# Substitutions in a nanobody against an HxlR-type helix-turn-helix protein

The starting design was a nanobody (VHH) that sat with its CDR2 and CDR3 loops against the target, an HTH hxlR-type domain-containing protein from Bacteroidota. All structures and binding effects here were computed, not measured.

Target: MYGAVLKIIEMGTTTQIEPKINVRDNRSSCPISTSLEILGDNWSLILIRDLFLERTTFTDFSNSLENISSNILSDRINKLQNFNLINYRLHPNNRKVKQYYLTEAGIELYPVIYDLLIWGTKHLDMKFHPRLNDWYINNKNKNREDSIRCSILGYKKFKSVLLNY

Starting nanobody: QVQLVESGGGLVQPGGSLRLSCVASGFSISGIAMNWFRQAPGKEREFVAGVIDSYGFTYYADSVKGRFTVSRDDAKNTVYLQMNSLKPEDTGVYYCKRNRVPFEPALWGQGTQVTVSS

Here is the predicted structure of the unmutated complex.
Amino acid sequence: MYGAVLKIIEMGTTTQIEPKINVRDNRSSCPISTSLEILGDNWSLILIRDLFLERTTFTDFSNSLENISSNILSDRINKLQNFNLINYRLHPNNRKVKQYYLTEAGIELYPVIYDLLIWGTKHLDMKFHPRLNDWYINNKNKNREDSIRCSILGYKKFKSVLLNY
Amino acid sequence: QVQLVESGGGLVQPGGSLRLSCVASGFSISGIAMNWFRQAPGKEREFVAGVIDSYGFTYYADSVKGRFTVSRDDAKNTVYLQMNSLKPEDTGVYYCKRNRVPFEPALWGQGTQVTVSS
């Protein structure tokens, strides 16, 4: 029963209610504080970002510009899986390789990633990666809600290709 | 400077073969899904083939399945399209593409012409 319900919710076409994420030992009843028990480290949101960039394998994540160590990467992947923000399937060409993807709860973190990026580009004194700078120049005046919707739809299309072979 | 450059197009007879290359500059293709599109005169661009990763996850338009093979060499920052058993309807300009993802615009190459004619 739970497996079938989770499968329906994961496919994103349903009247079914997705199970709530349980956080043990949260520091307070504040949802911001409780969300940080999951996301409040240097790596979790970077992995979510990389999944939206259509990266899917441990090797892909280990090659990110932030140079995450393999033991930290393994730990953070397990944490995100345990909190039902990502899942995986076995790679069709190599059964020892996992292809990770975002769940619906994970996909709903995109607006958080987007707003963090916008806040950072506005307030931080830094040089931006050239690809991000090009995106920012072309998108700084675009409607936020449309930008978010298009990006989420693009990821869901990629996820559909990934899961259907 | 960030770009994709296709090569390997040309004139070929029906039943012939061509191998297209797409070299990326200014970014690494490692870990990034890469695609081929084509456009015949007077038609919209259409998807041809894609490769998601170096483990060989590929997918194809129905019209090219079994005839075309997409591959990648991340060490050379290059994507390939092997086109066999070519037909006149395969004629068009072939484009390499990195899909639009959050915070990065779609990137298209300039294209390479493939003409299949007797």

Numbering runs sequentially along each chain, not by an antibody scheme. In CDR2, Y55 lay against target T57, H91, N94 and V97 and hydrogen-bonded to T59, while binder D53 hydrogen-bonded to target H91 and Q99. Binder I52, F57 and Y59 covered target P92, F158, V161, L162 and Y165. In CDR3, F103 nestled among target Y110, I113, Y114, L117 and W135, and binder E104 formed a salt bridge with target R131.

## Round 1: Y55S/F103W

With Y55S/F103W, predicted affinity was far lower than for the starting design, and no reliable pose emerged. Serine probably could not fill the tyrosine's site, and tryptophan may have crowded the hydrophobic cluster around target L117.

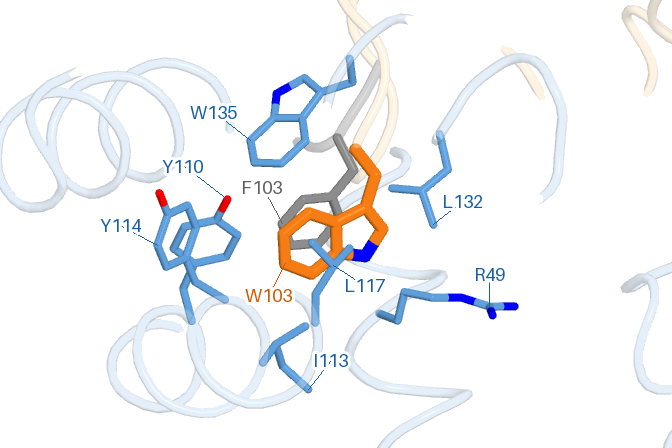
F103W overlaid on the earlier pose near target Y110, L117 and W135, with the old side chain gray, the new one orange and target residues blue. In every panel, a dashed line is a polar contact in that particular model; the text follows the consensus of the predictions, so the two can differ.

## Round 2: Y55R/F57Y

Y55R/F57Y underperformed the starting design in silico by a wide margin, leaving its placement uncertain. Flexible, charged arginine may have been a poor replacement for the ring against target H91, while F57Y added a hydroxyl to a ring that had met target P92, L162 and Y165.

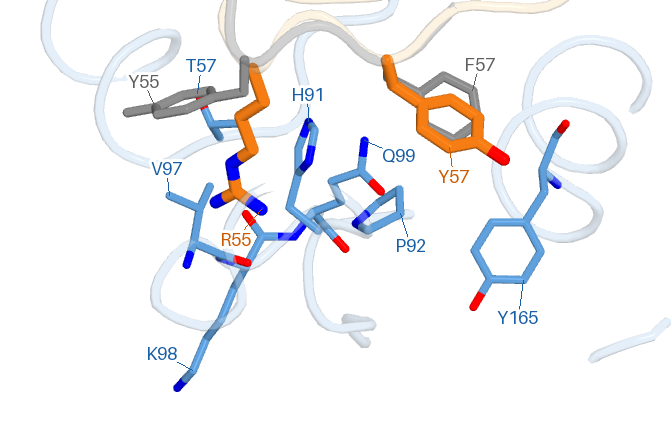
Y55R/F57Y overlaid on the earlier pose near target T57, H91, P92 and Y165.

## Round 3: I52T/E104P

Computed binding went down sharply with I52T/E104P, and the complex could not be modelled reliably. Threonine offered less hydrophobic surface to target F158, and proline could not keep the salt bridge to target R131. Either loss may have mattered.

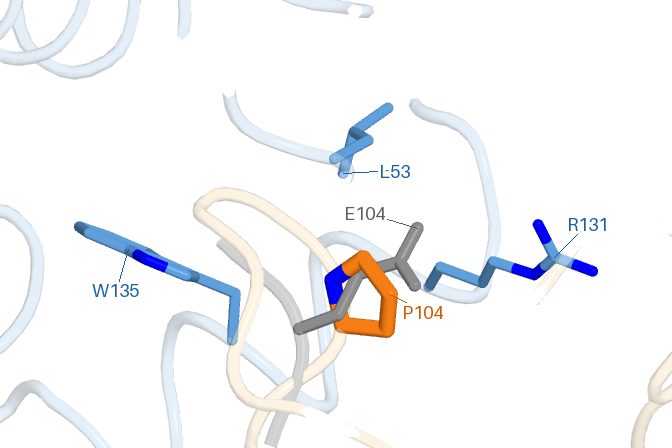
E104P beside target L53, R131 and W135.

## Round 4: S30A/Y59I

S30A/Y59I was expected to be a stronger binder than the start and became the best design so far. In CDR1, A30 rested against target N63, which serine had only grazed. Binder I59 kept the contact with target V161 and added Y165, suggesting that a branched aliphatic side chain suited this helix. Binder S54 also gained a hydrogen bond to target D60, although binder D53 came close to that like charge.

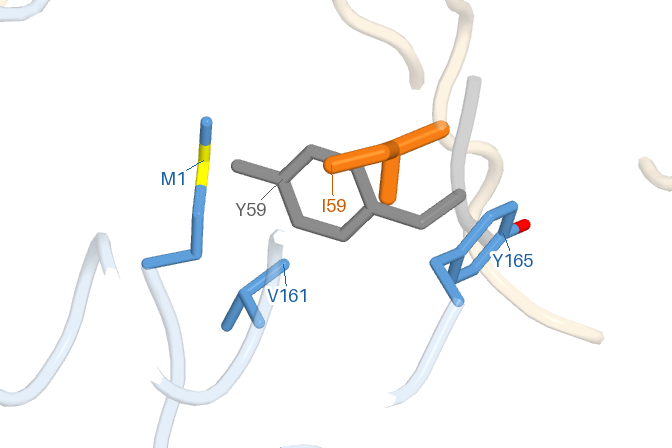
Y59I beside target V161 and Y165.

## Round 5: A30S/Y55G/V101L

Against the S30A/Y59I design, A30S/Y55G/V101L had much lower predicted affinity and no dependable pose. Glycine removed the ring that had lain against target T57, T59, H91 and V97, plausibly the main cost. However, A30S also undid a retained substitution, and V101L altered a residue that had brushed target L53.

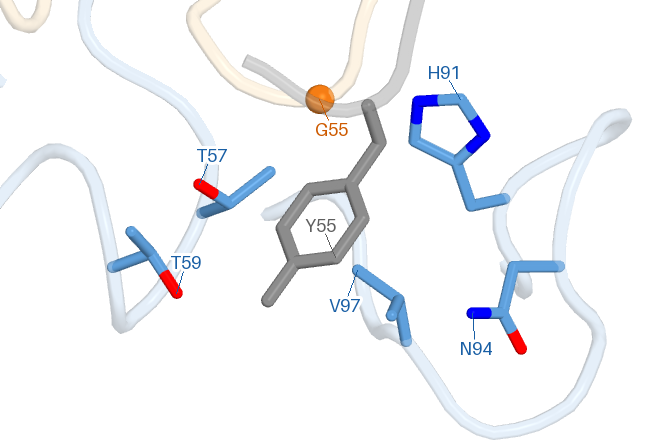
Y55G overlaid on the earlier pose near target T57, T59, H91 and V97.

## Round 6: G31K/P102L

G31K/P102L was expected to be a far weaker binder than the best design so far. Binder G31 had only skimmed target R55, D60 and N63, as binder P102 had target L53. These light contacts did not explain the drop, and the new pose was unreliable. Replacing glycine and proline may have reshaped the loops.

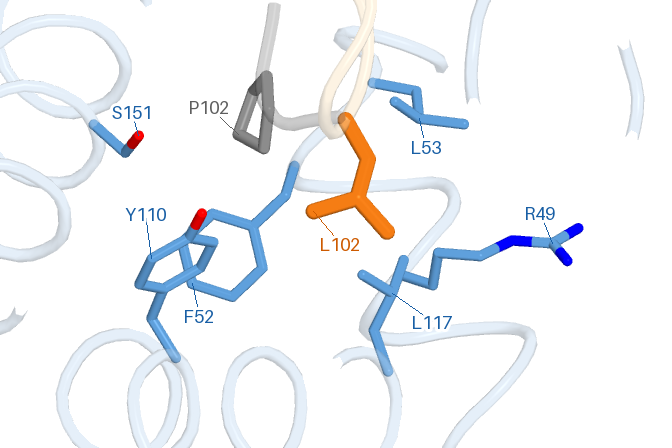
P102L overlaid on the earlier pose near target R49, F52 and L53.

## Round 7: T58F/F103Y

After T58F/F103Y, computed binding went down steeply, with no convincing pose. Binder F103 had leaned on target L117 and L132, nonpolar neighbours that may have disfavored a hydroxyl. T58F also added bulk at a position that had hardly reached target Y165.

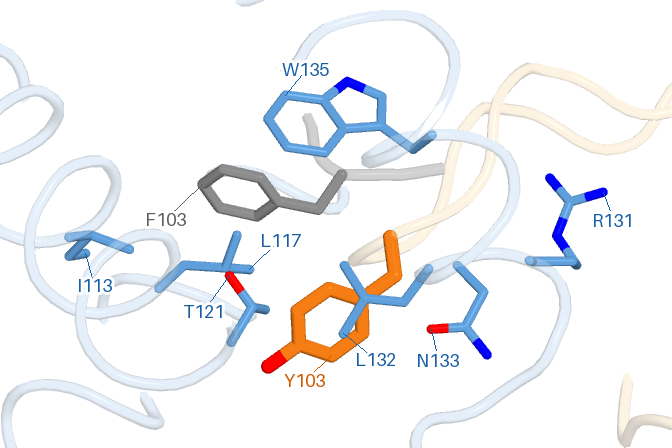
F103Y overlaid on the earlier pose near target L117, L132 and W135.

## Round 8: Y55N/L107H

Y55N/L107H heavily underperformed in silico and could not be placed with confidence. Asparagine can form hydrogen bonds, but it probably lacked the reach and flat surface to span target T59, H91 and V97. Binder L107 had made only glancing contact with target R131.

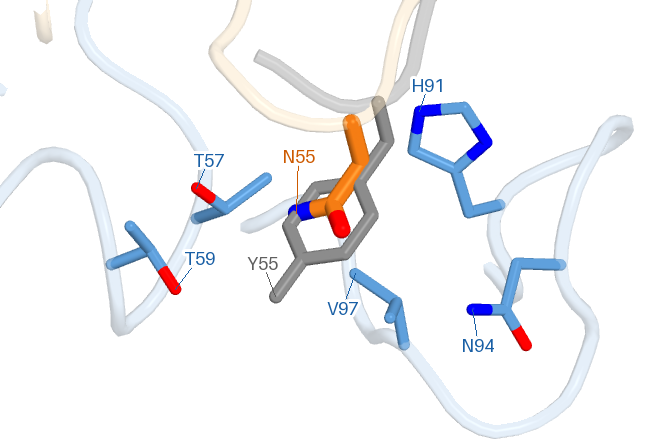
Y55N beside target T57, T59, H91 and V97.

## Round 9: S54Y/R100M

Predicted affinity was far lower for S54Y/R100M, whose pose was uncertain. Binder S54 had hydrogen-bonded to target D60, and tyrosine may have been too large there. Binder R100 had no stable target partner, so the contacts did not reveal what methionine changed.

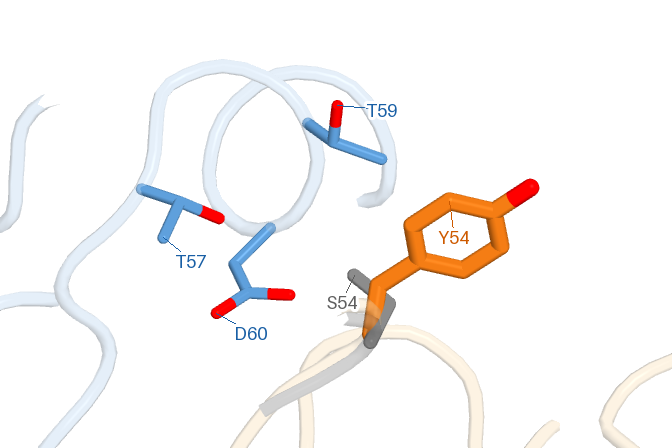
S54Y beside target T57, T59 and D60.

## Round 10: F103T/A106P

F103T/A106P greatly outperformed the best design so far in silico, and both substitutions were carried forward. Binder T103 gave up the ring's packing against target L117 and L132, only grazing L65, H129 and L132. Binder P106 settled against target W135, whereas alanine had just brushed R131.

Elsewhere in CDR3, R100 now lay against target L53 and W135, and binder N99 hydrogen-bonded to the target L53 backbone. The smaller residue and rigid proline may together have reseated the loop, outweighing the loss of the bond from binder S54 to target D60.

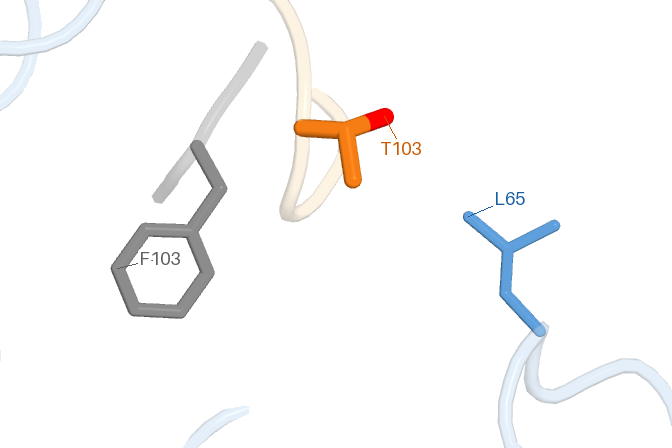
F103T near target L65, with the old binder overlaid on the new pose.

## Round 11: G56A/R100K

Adding G56A/R100K to that design sent computed binding far down. Binder A56 kept the backbone hydrogen bond to target N93. Binder K100 still met target L53 but lost W135, and binder P105 lost target H129. Arginine's flat guanidinium group may have suited the tryptophan better than lysine's amine, though alanine could also have strained CDR2.

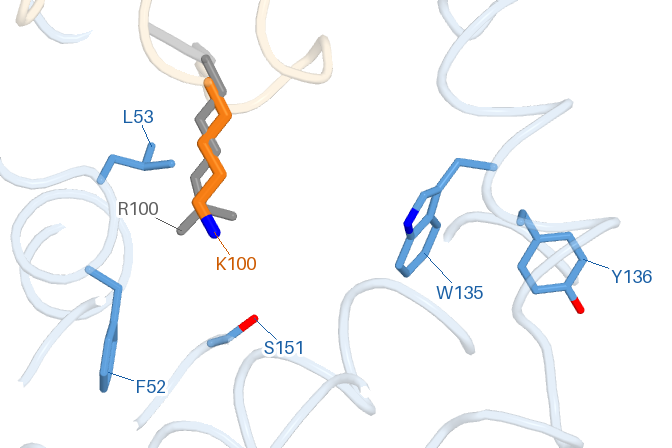
R100K beside target L53 and W135.

## Round 12: S28T/A33P/V101I

Predicted affinity was higher with S28T/A33P/V101I, which became the best design so far. Binder P33 gained a contact with target E54, where alanine had no lasting partner. Position 28 still lacked a stable contact, and binder I101, like valine, only skimmed target L53 and R55. Binder N99 lost its bond to target L53. The proline was a plausible source of the gain, but it was not tested alone.

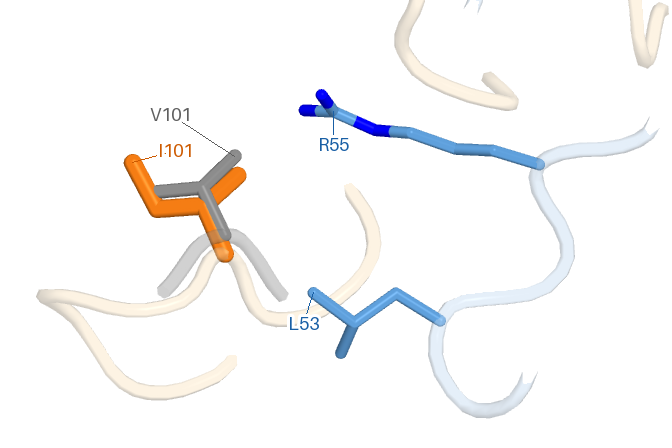
V101I beside target L53 and R55.

## Round 13: S54L/P105N

S54L/P105N was expected to be a much weaker binder than the round 12 design. Binder L54, like serine, hardly reached target T59. Binder N105 stayed against target W135 and hydrogen-bonded to it, but lost proline's contact with H129. Binder R100 and T103 let go of target W135 and L65, respectively. Binder E104 regained its salt bridge to target R131, apparently too little to offset a looser CDR3.

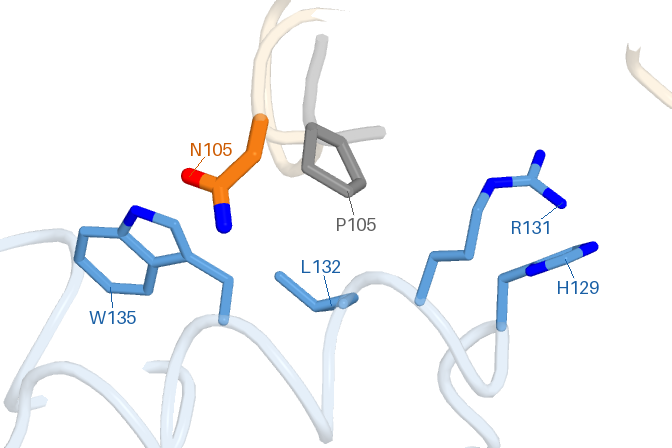
P105N beside target H129, R131 and W135.

## Round 14: Y55R/T103L

With Y55R/T103L, computed binding went down sharply and no trustworthy pose remained. Arginine again replaced the tyrosine that had hydrogen-bonded to target T59 and covered its neighbours. Leucine may also have fitted poorly where threonine had rested on target L65.

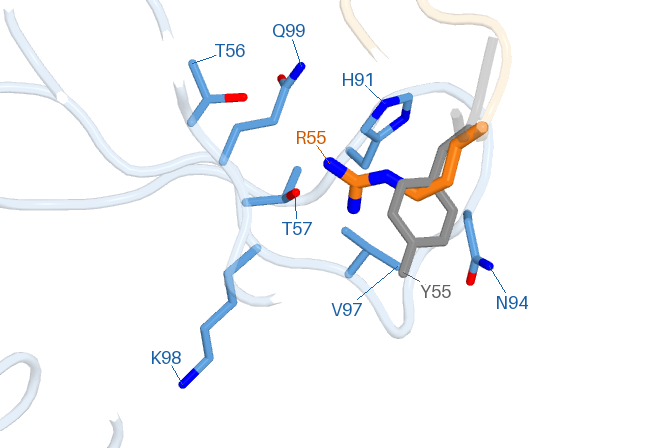
Y55R overlaid on the earlier pose near target T57, H91 and V97.

## Round 15: I32V/T103S

I32V/T103S underperformed the best design so far in silico by a large margin. Binder V32, like isoleucine, only brushed target R55. Binder S103 lost threonine's contact with target L65, which binder P102 took up, while binder R100 and P105 lost target W135 and H129, respectively. Threonine's methyl group may have helped position the loop, though a cost from I32V could not be excluded.

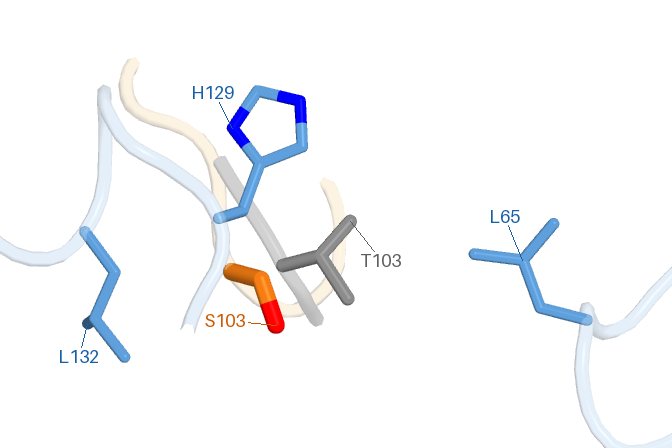
T103S beside target L65, H129 and L132.

## S28T/S30A/A33P/Y59I/V101I/F103T/A106P

The round 12 design was the best overall, with a confidently modelled interface and far higher predicted affinity than the start.

Final nanobody: QVQLVESGGGLVQPGGSLRLSCVASGFTIAGIPMNWFRQAPGKEREFVAGVIDSYGFTIYADSVKGRFTVSRDDAKNTVYLQMNSLKPEDTGVYYCKRNRIPTEPPLWGQGTQVTVSS

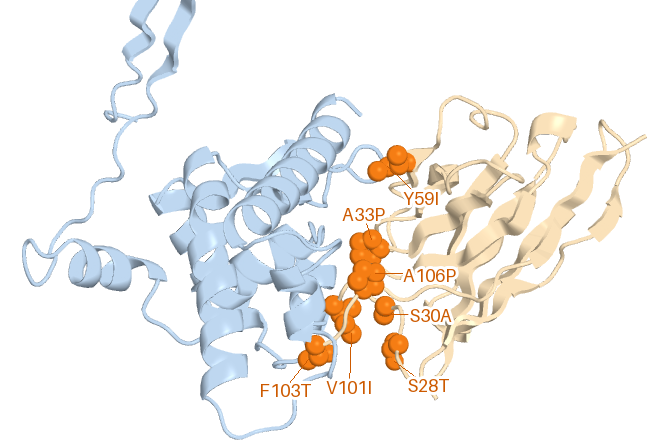
The whole final complex, with the target pale blue, the binder pale orange and side chains that differ from the start as orange spheres.

## What the predictions favored

Substitutions always came in groups, so preferences at single positions are inferences. In CDR2, the predictions favored tyrosine at 55, with its ring against target H91 and V97 and a hydrogen bond to T59. Binder D53 and G56 supported it through hydrogen bonds to target H91 and N93. Hydrophobic I52, F57 and I59 covered the target's helical face from F158 to Y165. In CDR1, A30 and P33 accompanied gains.

In CDR3, the predictions favored arginine at 100 against target L53 and W135, threonine at 103 against target L65, and prolines at 102, 105 and 106, the latter two against target W135. This compact packing appeared to matter more than a salt bridge to target R131.

The predictions disfavored every variant that replaced binder Y55, enlarged S54, replaced R100, P102 or P105, or put tryptophan, tyrosine, leucine or serine at 103.